# Tuning a nanobody against Cas6

The starting design is a nanobody modelled against the β-strands of Cas6, a CRISPR RNA-processing endoribonuclease from Eubacteriales. Every structure and outcome here is a computational prediction, and no binding has been measured.

Target sequence: MNPYTIYVYGQGKEKWEIGDYCVFDITLFGSGTEHAGVYLDALIAAEQKGWGAERIPFRLVHVTDQDSGRLIYAGGKSWIRNLIPRAVSVKERNAAYACLVFDTPLRVVSGNKLFQKLPFDMVIQFLTRRISLMTARYTDFNLEWDIEEMMRQAAEIRTVGESWKEIPFFRYSMNQRDGKLELASKMGWILYEGDLSPFVPVLELGSRLRLGKGATIGFGHYNIYYDK

Starting nanobody: QVQLQESGGGLVQPGGSLRLSCAASGRTSSTLASSWFRQAPGKEREFVAVAFTFFNEDFYADSVQGRFTVSRDDAKNTVYLQMNSLKPEDTAVYYCAIFALRENGKFLIYWGQGTQVTVSA

Folding the sequences together gives this model.
Amino acid sequence: MNPYTIYVYGQGKEKWEIGDYCVFDITLFGSGTEHAGVYLDALIAAEQKGWGAERIPFRLVHVTDQDSGRLIYAGGKSWIRNLIPRAVSVKERNAAYACLVFDTPLRVVSGNKLFQKLPFDMVIQFLTRRISLMTARYTDFNLEWDIEEMMRQAAEIRTVGESWKEIPFFRYSMNQRDGKLELASKMGWILYEGDLSPFVPVLELGSRLRLGKGATIGFGHYNIYYDK
Amino acid sequence: QVQLQESGGGLVQPGGSLRLSCAASGRTSSTLASSWFRQAPGKEREFVAVAFTFFNEDFYADSVQGRFTVSRDDAKNTVYLQMNSLKPEDTAVYYCAIFALRENGKFLIYWGQGTQVTVSA
């Protein structure tokens, strides 16, 4: 489990040409924020070596702190102190509906099969596990969750509607037994109904940490919308 | 407050077509998605089709994929559902639903009152 996620802008673009700009975020969590310089150094090294298994050349134009817009890197110079870690603030709210819209591929695997339906208790099971592991590994924070009660409450939440499209995704493994792997995934949306208020903090954290597999390659990002 | 009114339902033979319309009155600051749901007698309401403003493609329930098409006419503030190759199992009350974002960032679901579609030999 790694202390970072990636989000790539311009979802749906299949072909790239020389001179195109690719914009993405890397988000660091917990103690991972103390190593921001290492992540920047890795991006600079990738500029020299090329991107991915095919060593596609690219230029790292600039890096900014997302919230302030201040430069972290440009023109061979870095200002890593301009990157400011921020505490996560999750506001409580009343919610009778929650709509999750996945704008990156989602890979949730159960019994060696990609999900067909995404019941709310499955979402909570994966999110609470991910948040607990990230918290234990990369923070000094102690979670005081009653997981058994949360799962019991989550089972009462119903799905109003959901739909998913299969997304073919291929990746090279740097560990290489096999050169190219298909990562079965889906994109889509889901709407839940019930007493969602107790789950707002988990869902908000999950929107930052990702759901399912592949957070470090940008999978599992969702936007979330609540209605009373 | 937004009010939604569906129309275009009716009786049709298997293999036929219908076009449902959903006229919105009142105004939201923005529409996140325009969608259709349906409810057959004795069953729960189920998803049929959705068009989100930020996806390039629309989404459909498996049971209607390739037969139904959702669309919008923003000038008329109207959502459509084109239903082709209709089957008896498509018989239901069809509901329009608008997923809206208000200027204060609040998300709301507006539901229509429904229109009956009956597919029988």
């Amino acid at each position: 489990m790694n202390p970072y996620t990636i989000y790539v802008y311009g979802q749906g673009k299949e072909k790239w040409e020389i001179g195109d700009y690719c914009v993405f975020d890397i988000t660091l969590f917990g103690s991972g924020t103390e190593h921001a310089g290492v992540y920047l150094d890795a991006l600079i090294a990738a500029e020299q070596k090329g991107w991915g298994a095919e060593r596609i050349p690219f230029r790292l134009v600039h890096v900014t702190d997302q919230d302030s817009g201040r430069l972290i890197y440009a023109g061979g110079k870095s200002w890593i102190r301009n990157l400011i870690p921020r505490a996560v603030s999750v506001k409580e709210r009343n919610a009778a509906y929650a709509c999750l819209v996945f704008d990156t591929p989602l890979r949730v695997v159960s019994g060696n099969k990609l999900f067909q339906k995404l019941p709310f208790d499955m979402v909570i099971q994966f999110l609470t596990r991910r948040i607990s592991l990230m918290t234990a590994r990369y923070t000094d924070f102690n979670l005081e969750w009653d997981i058994e009660e949360m799962m019991r409450q989550a089972a009462e939440i119903r799905t109003v509607g959901e739909s998913w499209k299969e997304i073919p995704f291929f990746r090279y493994s740097m560990n290489q037994r096999d050169g190219k792997l298909e990562l079965a995934s889906k994109m889509g949306w889901i709407l839940y109904e019930g007493d969602l208020s107790p789950f707002v903090p988990v869902l908000e954290l999950g929107s930052r940490l990702r759901l399912g597999k592949g957070a470090t390659i940008g999978f599992g990002h969702y936007n979330i919308y609540y209605d009373k | 407050q937004v009010q939604l009114q569906e129309s275009g339902g009716g009786l049709v033979q298997p293999g036929g077509s219908l076009r449902l319309s959903c006229a919105a009155s009142g105004r939201t600051s923005s529409t996140l998605a325009s969608s259709w749901f349906r409810q057959a007698p004795g069953k729960e309401r189920e998803f049929v089709a959705v068009a989100f403003t930020f996806f390039n493609e629309d989404f459909y329930a498996d049971s209607v994929q390739g037969r139904f098409t959702v669309s919008r006419d923003d000038a008329k503030n109207t959502v459509y559902l084109q239903m082709n190759s209709l089957k008896p199992e498509d018989t239901a009350v069809y509901y329009c639903a608008i997923f809206a974002l208000r200027e204060n960032g609040k998300f709301l679901i507006y539901w229509g009152q429904g229109t009956q579609v009956t597919v029988s030999a």

Numbering is sequential along each chain and follows no antibody scheme. The binder's Phe47 and CDR2 residues Val50, Phe52 and Phe59 gather around target Trp189. In CDR3, Phe107 lies against target Cys99 and Tyr225 through Asp227, while Ile109 meets target Tyr97 and Leu191. From CDR1, Leu32 reaches target Tyr225.

## Mutant 1: G105R and K106N

The calculation strongly favors G105R with K106N, and this mutant becomes the running best. Binder Gly105 has no steady contact, whereas arginine hydrogen-bonds to target Asn223, rests against Tyr225 and pairs its backbone with Tyr226. Binder Lys106 sits near the similarly charged target Arg93; asparagine hydrogen-bonds to that arginine and touches target Lys228. New contacts and reduced repulsion may both contribute, outweighing the loss of binder Ile109's backbone hydrogen bond to target Asp227.

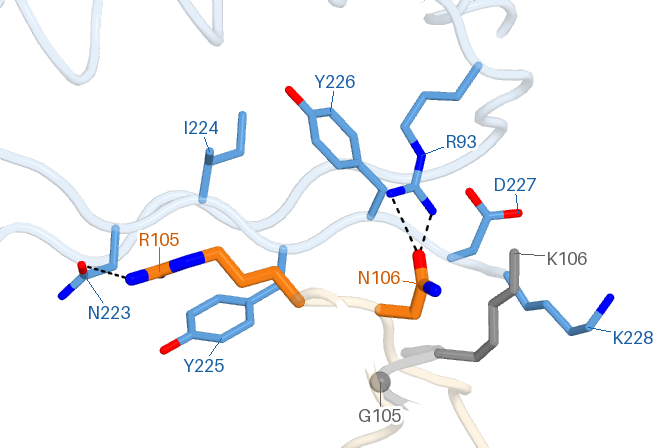
G105R and K106N near target Arg93 and Asn223 through Lys228, with the old binder laid onto the new pose, old side chains gray, new ones orange and target residues blue. Here and below, any dashes link polar atoms that lie close in one sampled model; the text counts only contacts that most of the models share.

## Mutant 2: F52I and F99W

F52I with F99W ranks far worse and is discarded. In the running best, binder Phe52 contacts target Val101 and Trp189, and binder Phe99 contacts target Leu191. The mutant cannot be placed reliably. A lost ring at one site or crowding at the other could be responsible.

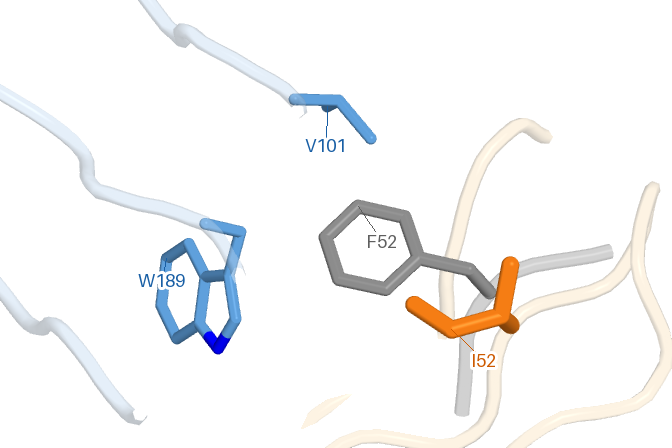
F52I laid onto the earlier pose, beside target Val101 and Trp189.

## Mutant 3: L32F and L108M

Together, L32F and L108M are expected to hurt, so neither is kept. Binder Phe32 touches target Tyr225 as leucine does, and binder Met108 makes fuller contact with target Lys228, which leucine only grazes. These contacts do not explain the decline.

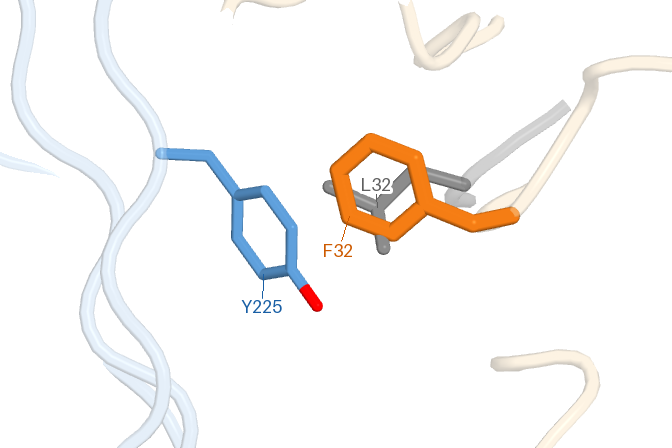
L32F beside target Tyr225.

## Mutant 4: F52G and R105S

Combining F52G and R105S is strongly disfavored, and the running best stands. No dependable binding arrangement emerges. Glycine removes the ring that covers target Val101 and Trp189, while serine is probably too short to replace arginine against target Asn223 and Tyr225. This mutant cannot separate the two effects.

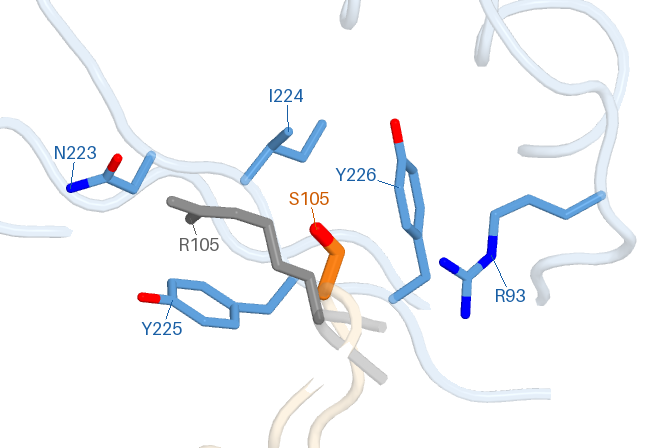
R105S with target Arg93 and Asn223 through Tyr226.

## Mutant 5: F59Q and I109E

F59Q with I109E is predicted to destabilize the complex greatly and is dropped. Binder Phe59 normally lies across target Ser163, Lys165, Gly188 and Trp189, and binder Ile109 meets target Tyr97. Making both polar leaves the pose uncertain, plausibly because hydrophobic packing suffers in two loops at once.

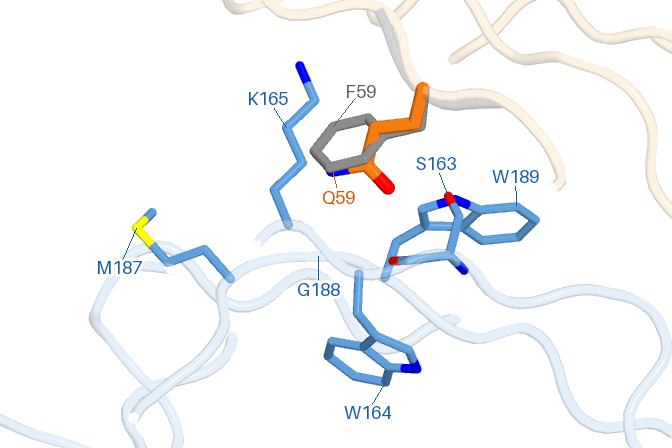
F59Q overlaid on the earlier pose, near target Ser163, Lys165, Gly188 and Trp189.

## Mutant 6: F52L

F52L alone ranks far worse than the running best and is rejected. Leucine is still hydrophobic, yet the nanobody no longer docks convincingly. Target Val101 and Trp189 appear to need the broad, flat face of an aromatic ring.

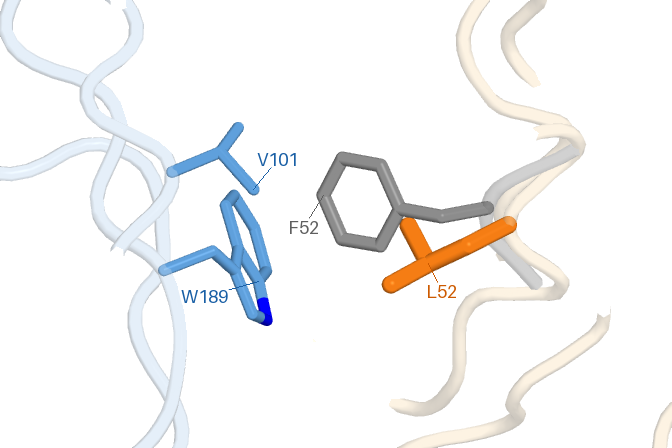
F52L superimposed on the earlier pose, with target Val101 and Trp189.

## Mutant 7: F52L and F107L

Pairing F52L with F107L is heavily disfavored, and the pair is set aside. Binder Phe107 ordinarily spans target Tyr97, Cys99, Leu191 and Tyr225 through Asp227; the mutant has no reliable placement. Since F52L is already damaging alone, this says little about position 107.

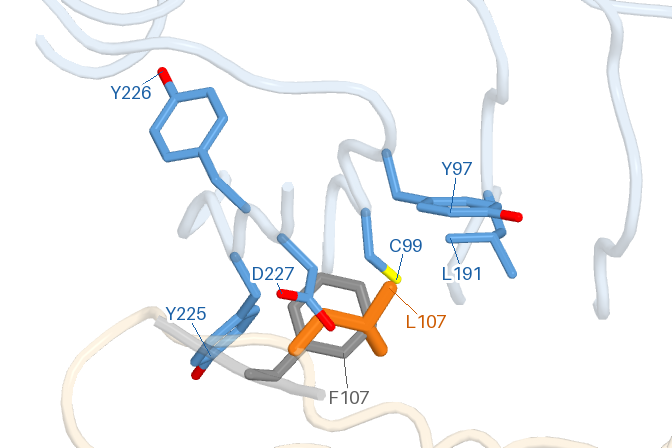
F107L among target Tyr97, Cys99, Leu191 and Tyr225 through Asp227.

## Mutant 8: R105L

R105L is expected to hurt considerably, so arginine stays. Leucine preserves the contact with target Tyr225 and the backbone pairing with Tyr226, but loses both the hydrogen bond and the packing at Asn223. This suggests that arginine's reach and charged tip supply something hydrophobic bulk cannot.

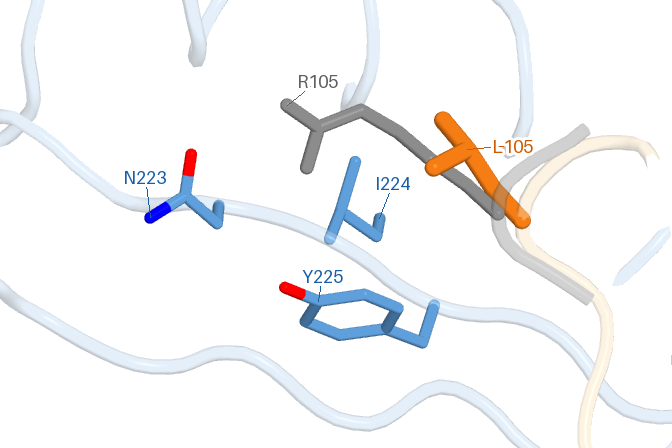
R105L beside target Asn223, Ile224 and Tyr225.

## Mutant 9: L32E and F107L

The calculation disfavors L32E with F107L, leaving the running best unchanged. Binder Glu32 adds a hydrogen bond to target Tyr225, but the pose shifts, and binder Leu107 lies along target Asn223 through Tyr225 without phenylalanine's contacts to Tyr97, Cys99 and Leu191. A new salt bridge joins binder Glu44 to target Arg158. The lost aromatic packing may outweigh these gains, although the charge at position 32 could also be costly.

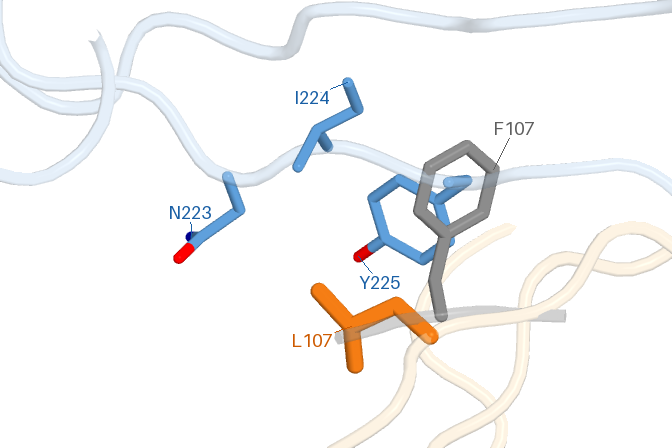
F107L near target Asn223 through Tyr225, with the old binder laid onto the new pose.

## Mutant 10: F59H

F59H is predicted to destabilize the complex sharply and is not retained. Histidine keeps a ring where phenylalanine covers target Ser163, Lys165, Gly188 and Trp189, but no trustworthy pose results. As with glutamine, the side chain is probably too polar for this patch.

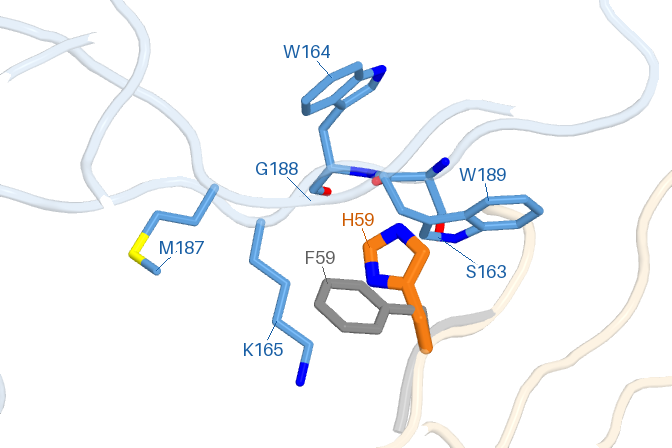
F59H placed on the earlier pose, near target Ser163, Lys165, Gly188 and Trp189.

## Mutant 11: F54I

F54I ranks better and becomes part of the running best. Binder Phe54 touches target Val101 in the starting design but has no steady partner by this stage. Isoleucine restores that contact, perhaps because its compact, branched shape fits more readily. Binder Phe47 meanwhile loses contact with target Gly161.

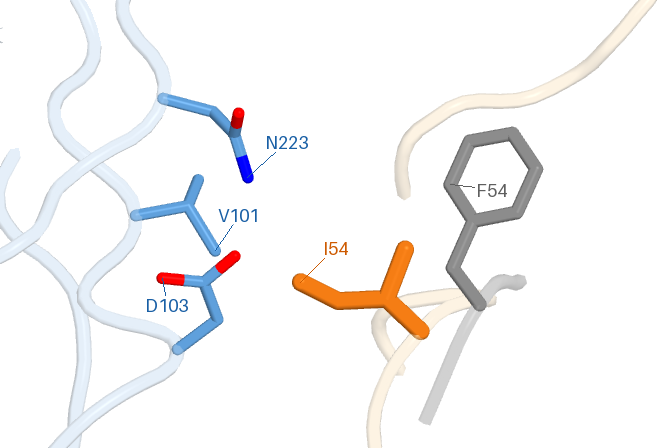
F54I with target Val101, Asp103 and Asn223.

## Mutant 12: I109A

I109A is strongly disfavored, so isoleucine remains. Shortening the side chain that meets target Tyr97 leaves the binding mode unresolved. Alanine probably offers too little hydrophobic surface, a reading that also fits the earlier mutant containing I109E.

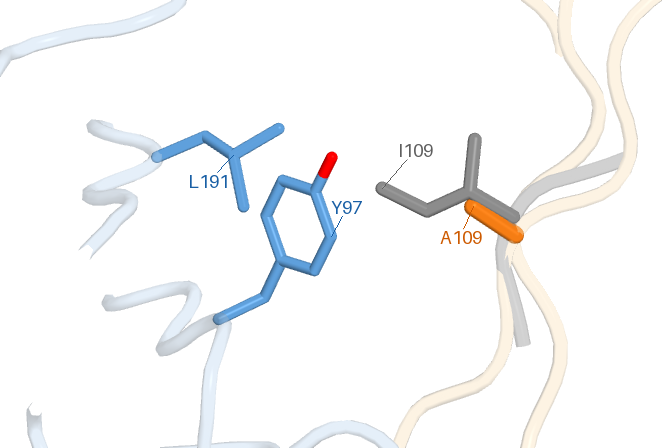
I109A laid onto the earlier pose, beside target Tyr97 and Leu191.

## Mutant 13: L32V

With L32V the design ranks far worse, and leucine is kept. Valine still touches target Tyr225, but binder Phe99 loses target Leu191, and binder Arg105 loses the salt bridge to target Glu204 and the hydrogen bond to the Ile224 backbone that it makes in the running best. Despite some new contacts elsewhere, the shorter side chain may unsettle CDR3 indirectly.

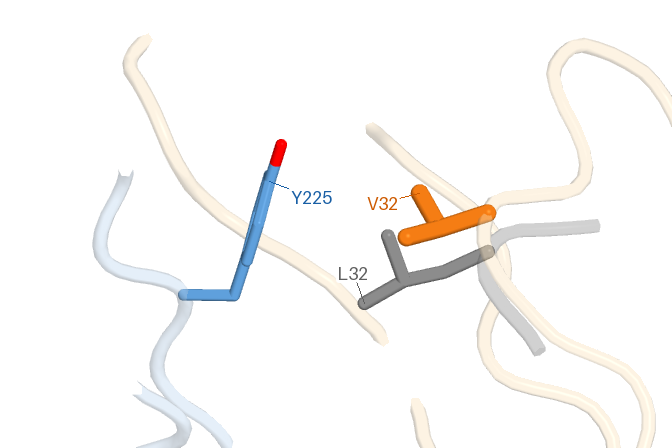
L32V beside target Tyr225.

## Mutant 14: D58N and L108K

D58N with L108K is expected to help, and both are carried forward. Binder residue 58 keeps its backbone hydrogen bond to target Lys165, while binder residue 108 trades a glancing contact with target Lys228 for one with Asp227. Target Lys228 also loses its contact with binder Asn106 and its backbone pairing with binder Phe107. Lysine may benefit from the nearby aspartate, but the contacts do not clearly explain the gain, and neither mutation is tested alone.

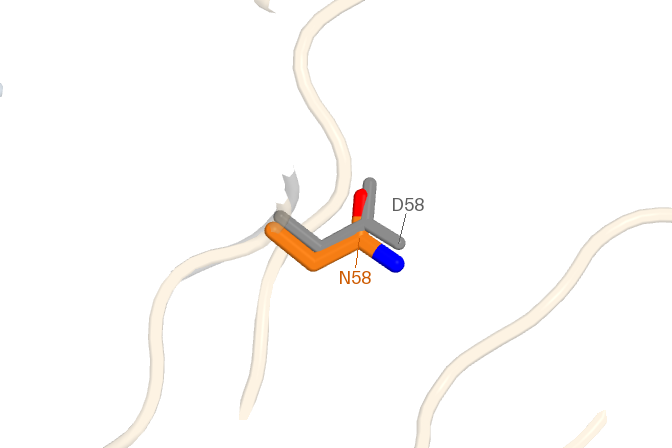
D58N, with no target residue close enough to be drawn.

## The final design and what Cas6 wants

Mutant 14 is the best design overall, carrying F54I, D58N, G105R, K106N and L108K. It ranks far better than the start, and its interface is predicted with confidence.

Final nanobody: QVQLQESGGGLVQPGGSLRLSCAASGRTSSTLASSWFRQAPGKEREFVAVAFTIFNENFYADSVQGRFTVSRDDAKNTVYLQMNSLKPEDTAVYYCAIFALRENRNFKIYWGQGTQVTVSA

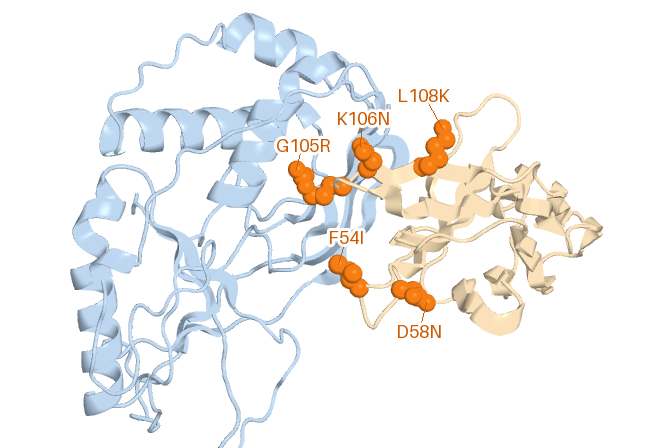
The final complex, with the target pale blue, the binder pale orange and side chains that differ from the start as orange spheres.

The predictions favor a binder that covers two hydrophobic patches. Around target Val101 and Trp189, they favor phenylalanine at binder positions 52 and 59, with the smaller isoleucine at 54. Around target Tyr97 and Leu191, they favor isoleucine at binder position 109 and probably phenylalanine at 107, which is never changed alone. Leucine is the preferred residue of those tried at binder position 32, against target Tyr225.

Beside these patches, the favored contacts are polar: binder Arg105 reaches target Glu204 and the strand around Ile224, and neutral binder Asn106 hydrogen-bonds to target Arg93. The predictions argue against replacing the ring at 52, adding polarity at 59, shortening 32 or 109, making 105 hydrophobic and, less certainly, putting a positive charge at 106.